Researcher: A tyrosine on one of the target's helices stands out, ringed by nanobody side chains. The target is a plasmid stabilization system protein, or possibly one domain of it, from an unclassified Methanothrix.

Target sequence: MSYDVLLSDAVSDYLKSQDRSRQKDILKHLYEMKVDPFKGDVMRLKPPLQRLYRKRIGSDRLLFSIRGEDVYLELMGDRSQIHGLAKRLERNRG

Starting nanobody: QVQLQESGGGLVQAGGSLRLSCAASGTTVSSNTMGWYRQAPGKEREFVAAIFSDGSTNYADSVKGRFTISRDNAKNTVYLQMNSLKPEDTAVYYCAVLRIDYRLGILLAYWGQGTQVTVSS

Predicted complex (target, then binder):
């Protein structure tokens, strides 16, 4: 089974802003998520953020959600900022 | 139309080696990220290796040091050299073209048909 992996503008911009070494490391994990989104260090966030999962990629955290066969890469950032970003994401959700 | 045709699979004893080939048409291997995935019976398909357009590579932890992805741009072909094979490497191996379309915000994969690798103990 293969998932459609969809990148938010925020994740696309984050990925493009990284040096080549970090881009390749992130891409490896995205390629793995294409067939298994829960591979590696993945946890579901607690209420009220339970729609989101957090995946550890080195020093970075990737927030994503799943709807059917779609994996939405919502946000990416460092450990210290990711929870605050997740709260803003959920507050602004239409 | 992108087409990928894998070959080189077969039966091999543990500790042995195989080289898989993936001939591409409808795309240029050097302008894409090319990958290998595998699927064992009753398991999810898993990532094995990728070679980026700049020639750099990534590997799944389970195959690092044993498998080497490479390409021959003149033949438009990608290879997976598999050494020190183990029974747990038994799977159908799939070649893939991997693209990120930033305009659409999507990671695309185009799959080959697969080639069987069986490692006997």
């Amino acid at each position: 089974m293969s998932y459609d992996v969809l990148l938010s503008d925020a994740v696309s911009d984050y990925l493009k802003s990284q040096d080549r070494s970090r881009q390749k490391d992130i891409l490896k994990h995205l390629y793995e998520m294409k067939v298994d989104p829960f591979k590696g260090d993945v946890m579901r966030l607690k209420p009220p953020l339970q729609r989101l999962y957090r995946k550890r990629i080195g020093s970075d955290r990737l927030l994503f959600s799943i709807r059917g066969e779609d994996v939405y890469l919502e946000l990416m950032g460092d450990r210290s900022q990711i929870h605050g970003l997740a709260k803003r994401l959920e507050r602004n959700r239409g | 139309q992108v087409q990928l045709q894998e070959s080189g699979g077969g039966l091999v004893q543990a500790g042995g080696s195989l080289r898989l080939s993936c001939a591409a048409s409808g795309t240029t291997v050097s302008s894409n990220t090319m990958g290998w995935y595998r699927q064992a019976p009753g398991k999810e398909r898993e990532f094995v290796a990728a070679i980026f357009s700049d020639g750099s590579t990534n590997y799944a932890d389970s195959v690092k040091g044993r498998f080497t992805i490479s390409r021959d741009n003149a033949k438009n072909t990608v290879y997976l050299q598999m050494n020190s094979l183990k029974p747990e490497d038994t799977a159908v191996y799939y070649c893939a073209v991997l693209r990120i379309d930033y305009r659409l915000g999507i990671l695309l994969a185009y799959w080959g048909q697969g080639t069987q690798v069986t490692v006997s103990s």

Modeller: That is the target's Y31. Every structure and outcome here is predicted, with no binding measurements involved. Numbering runs sequentially along each chain, without an antibody scheme. Mutations are always in the binder, and each trial is compared with the parent sequence, the best design so far.

Researcher: Assume Y102M and L107V are introduced in CDR3. Is binding predicted to drop?

Modeller: No, it's predicted to stay about level, so the parent sequence stays. M102 covers the target's S12, L15 and K16, as tyrosine does. V107 keeps the backbone hydrogen bond to target V5 but loses the one to K34 and no longer reaches L30. The pose shifts, and new framework contacts may compensate.

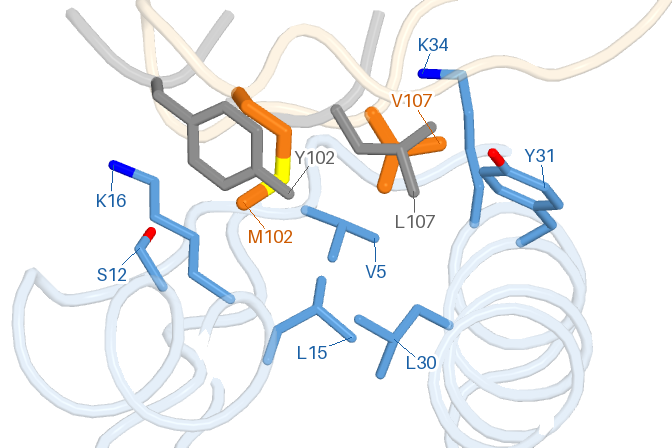
L107V and Y102M near target V5, L15 and Y31, with old side chains gray, new ones orange and target residues blue. These views use one predicted model apiece and draw its polar contacts as dashes; some don't hold up in repeat predictions, and the text doesn't count them.

Researcher: With G105I and I106W, would you expect a stronger or weaker binder?

Modeller: Much weaker, with no reliable pose predicted. In the parent sequence, G105 pairs backbone to backbone with target L7, and I106 rests against L6. Extra bulk may disturb this pairing along the target's strand.

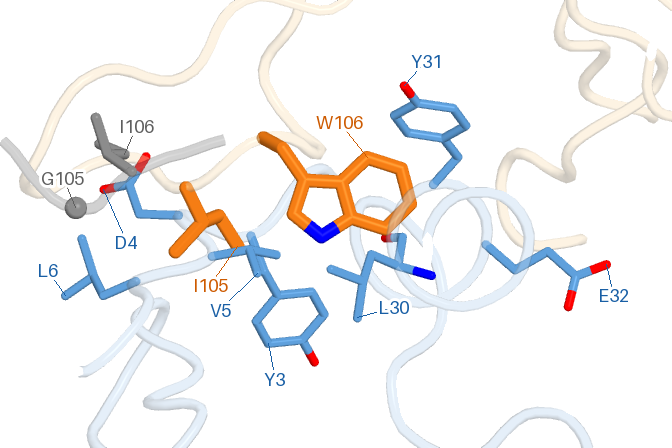
I106W and G105I, overlaid on the parent pose, near target V5 and L6.

Researcher: Is the CDR2 variant S56R with N58E a predicted upgrade or downgrade?

Modeller: A large downgrade, and the model cannot place it confidently. S56 normally hydrogen bonds to target K24, while N58 lies against K28. Arginine might be repelled by these lysines, though either mutation could be responsible.

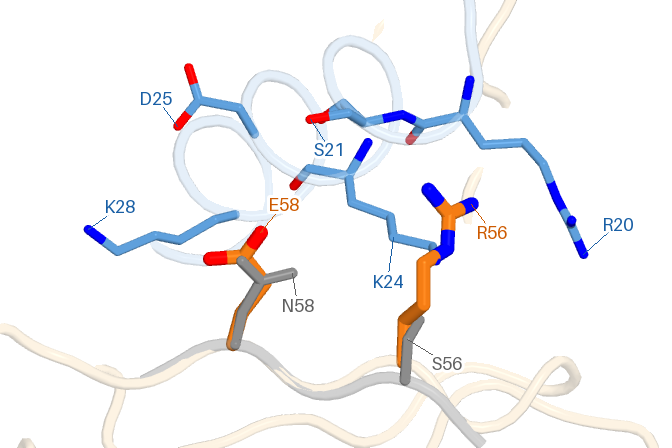
S56R and N58E, overlaid on the parent pose, near target K24 and K28.

Researcher: Is I106T with L108D, in CDR3, an upgrade?

Modeller: Yes, a predicted upgrade, and it becomes the parent sequence. The contacts don't explain it. T106 only grazes the target's strand, where isoleucine packs on L6, and position 108 merely brushes target K34 either way. Binder E46 even loses its salt bridge to target K39.

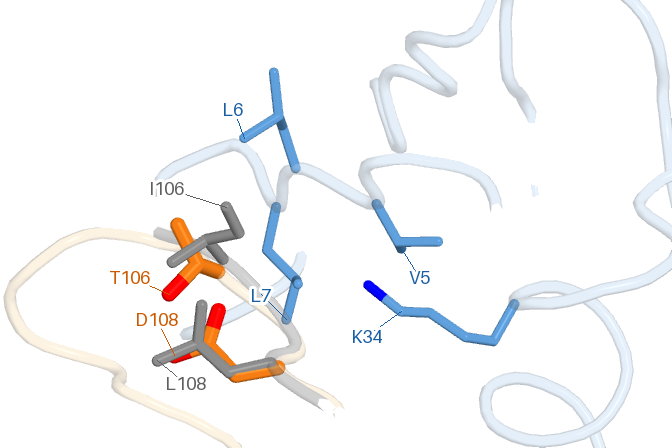
I106T and L108D beside target V5, L6, L7 and K34.

Researcher: What is the impact of T106S and D108L on binding strength?

Modeller: Predicted strength falls sharply, and no dependable pose emerges. Serine drops threonine's methyl group, and leucine removes a negative charge near target K34. T106 and D108 hardly touch the target, so their value may lie in loop shape or charge.

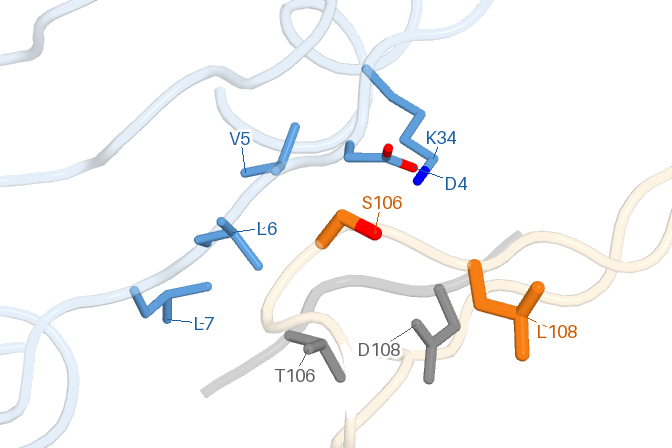
D108L and T106S, overlaid on the parent pose, near target L6 and K34.

Researcher: Suppose we make F52D in CDR2 and Y102N. Does predicted binding drop?

Modeller: No, it stays about level, and the parent sequence stands. F52 packs against the target's K24, L27 and Y31, whereas D52 forms a salt bridge with R20 and a hydrogen bond to Y31. N102 gives up most of tyrosine's packing on the neighbouring helix. Gains and losses may cancel.

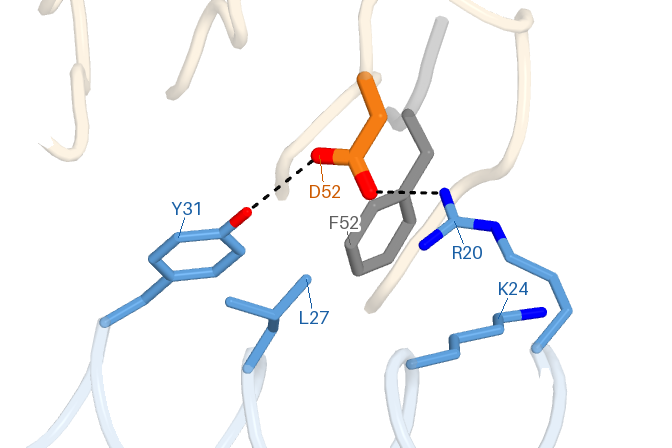
F52D among target R20, K24, L27 and Y31.

Researcher: Would T33S in CDR1, with G105D, make a stronger or weaker binder?

Modeller: Far weaker, by prediction. S33 loses threonine's contact with target Y31. D105 keeps the backbone pairing and hydrogen bonds to target S12, but sits near the like charge of D9. The pose shifts, pulling framework Y37 and R45 off target V35.

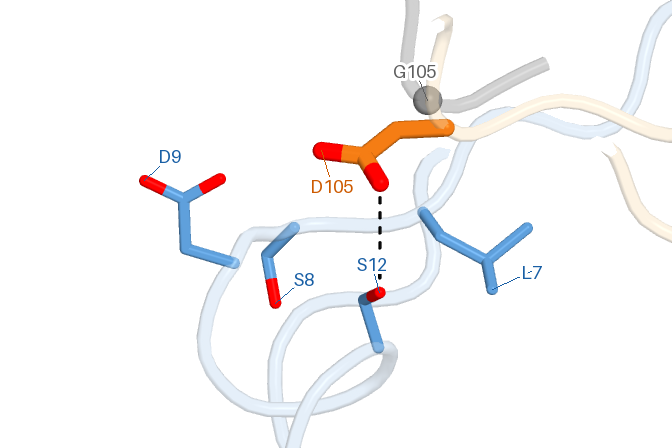
G105D beside target L7, S8, D9 and S12.

Researcher: For binding, are L98F and L104Y in CDR3 an upgrade or a downgrade?

Modeller: A steep predicted downgrade, with no trustworthy pose. L98 nestles against target Y31, where a rigid ring may fit poorly. L104 has no consistent target contact, so its part is unclear.

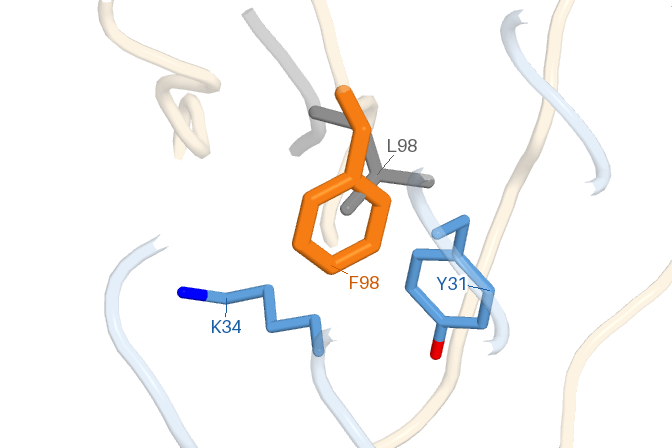
L98F near target Y31 and K34.

Researcher: Is N58D with T106N an upgrade?

Modeller: No, a large predicted downgrade, without a settled pose. N58 lies against target K28, and T106 skims the strand. An acid beside lysine sounds attractive, yet both pairs with an acid at 58 fare badly. Their partner mutations leave the cause uncertain.

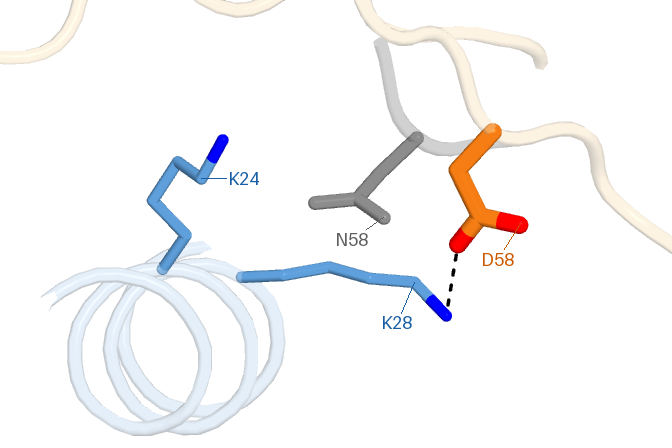
N58D near target K24 and K28.

Researcher: How do G105L and A109D in CDR3 affect binding strength?

Modeller: It is predicted to decrease greatly, and the pose is uncertain. G105 bonds to target L7 through its backbone, and A109 lightly touches K34. Glycine's flexibility may suit that stretch of loop, but the aspartate could also be at fault.

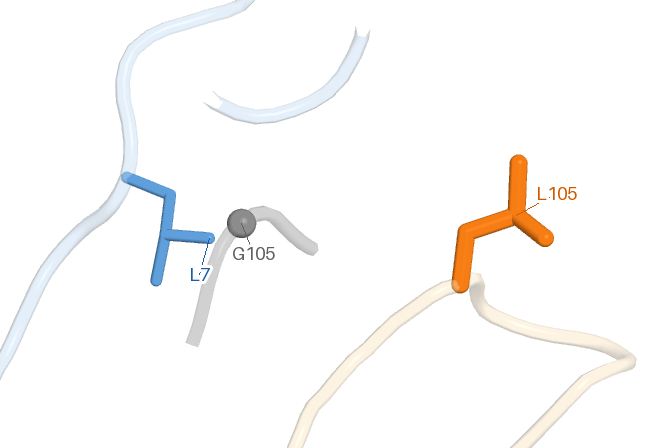
G105L, overlaid on the parent pose, beside target L7.

Researcher: Assume F52E and S56Y are introduced. Is binding predicted to drop?

Modeller: No, it's predicted to rise, and both join the parent sequence. E52 gives up phenylalanine's packing on target K24 and L27, but still touches Y31 and adds a hydrogen bond to it. Y56 replaces serine's hydrogen bond to K24 with packing, plausibly along the lysine's hydrocarbon stem. Framework D61 also gains a salt bridge to target K28. Neither mutation can take the credit alone.

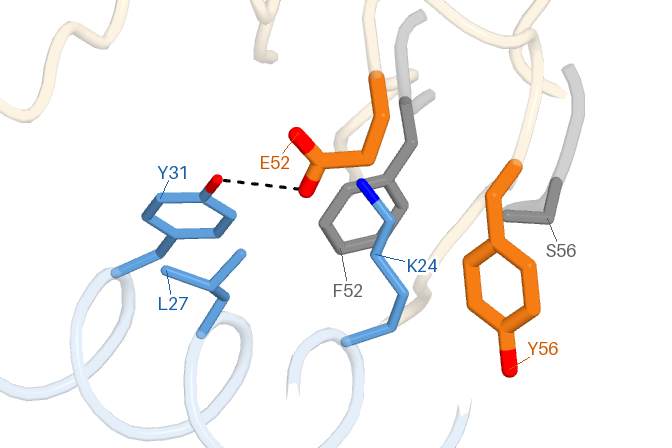
F52E and S56Y with target K24, L27 and Y31.

Researcher: With L98M and D108E, would you expect a stronger or weaker binder?

Modeller: Weaker, so the parent sequence is kept. M98 meets target Y31 as leucine does, but the longer E108 loses aspartate's light touch on K34, and binder A109 comes off that lysine too. Keeping the charge is not enough in this pair.

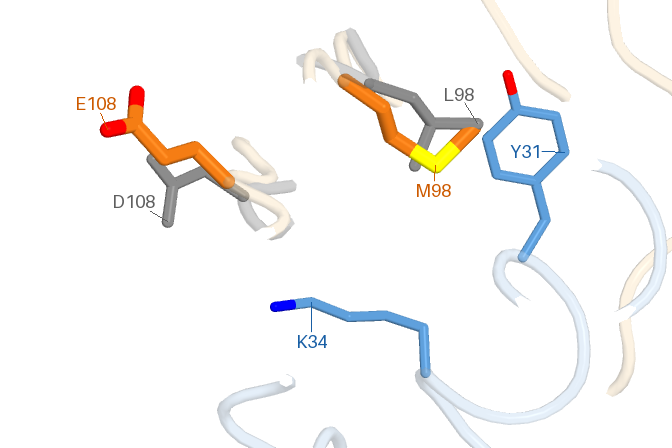
L98M and D108E near target Y31 and K34.

Researcher: Is A50W in CDR2, with G105L, an upgrade or a downgrade?

Modeller: A major predicted downgrade. W50 extends alanine's contact with target Y31 to K28, and L105 keeps its backbone bond while adding packing on target L7 and D9. However, binder F47 and E52 both lose hold of Y31, perhaps crowded out by the tryptophan.

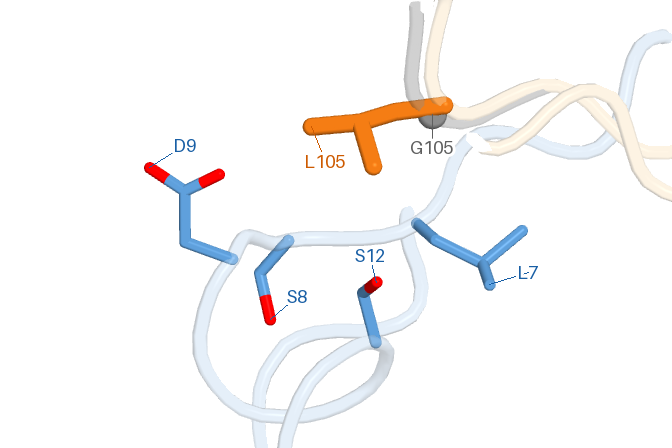
G105L alongside target L7, S8, D9 and S12.

Researcher: Is L98W with D108L an upgrade?

Modeller: No, predicted binding is far worse, with no convincing pose. The leucine against target Y31 becomes a large ring, and the acid near K34 disappears. This echoes the earlier trials with an aromatic at 98 or leucine at 108.

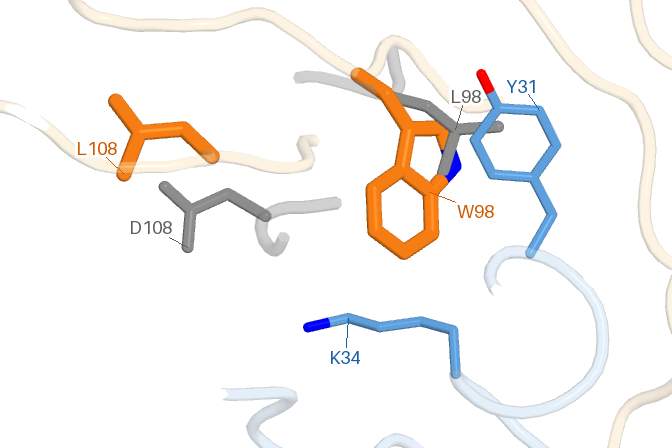
L98W and D108L, overlaid on the parent pose, near target Y31 and K34.

Researcher: What do L98I and T106I do to binding strength?

Modeller: Predicted strength decreases a great deal. I98 still meets target Y31, and I106 skims the strand like threonine. Yet binder E52 and L107 stop packing on Y31. Small changes in shape may unsettle that cluster, though the contacts only partly explain so large a fall.

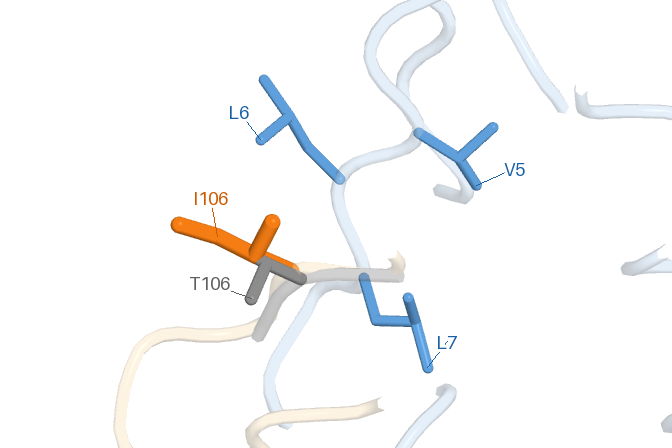
T106I beside target V5, L6 and L7.

Researcher: Assume N58H and Y102L are introduced. Is binding predicted to drop?

Modeller: No, it's predicted to rise, and both are carried forward. H58 trades asparagine's hydrogen bond to the target K24 backbone for broader packing, spanning K24, K28 and Y31. L102 keeps tyrosine's contacts with target S12, L15 and K16, and its backbone gains a hydrogen bond to S12. Either or both may help.

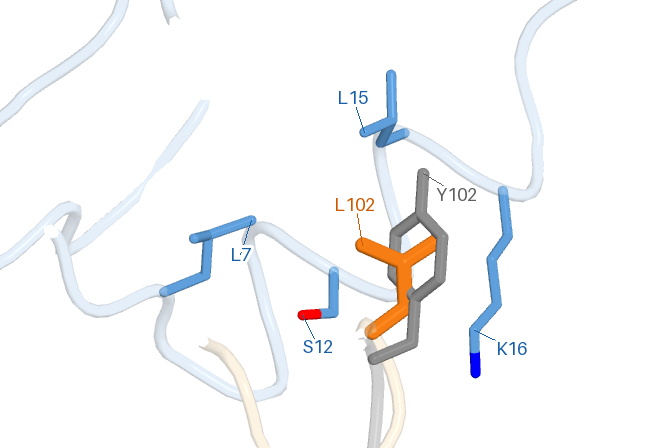
Y102L with target L7, S12, L15 and K16.

Researcher: Which design comes out best overall?

Modeller: The one carrying F52E, S56Y, N58H, Y102L, I106T and L108D. It is predicted to bind far better than the start, with a confidently modelled interface.

Final nanobody: QVQLQESGGGLVQAGGSLRLSCAASGTTVSSNTMGWYRQAPGKEREFVAAIESDGYTHYADSVKGRFTISRDNAKNTVYLQMNSLKPEDTAVYYCAVLRIDLRLGTLDAYWGQGTQVTVSS

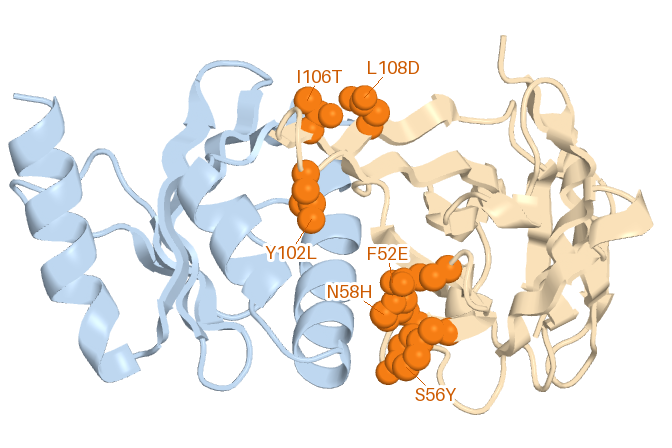
The whole final complex, with the target pale blue, the binder pale orange and side chains that differ from the start as orange spheres.

Researcher: So what does this target want from a binder?

Modeller: The predictions favor a close fit around target Y31, with packing from binder T33, F47, A50, H58, L98 and L107, and hydrogen bonds from T33, Y37 and E52. Target K24 and K28 suit acids at binder 52, 54 and 61, with rings at 56 and 58 lying against them. Framework Y37, R45 and W111 cover target V35.

In CDR3, they favor G105 and L107 pairing with the target's strand, T106 and D108 despite their faint contacts, and leucine at the fairly tolerant position 102. They disfavor replacing G105 or L98, bulk at 50, arginine at 56 and acids at 58, although each of those warnings rests on paired mutations.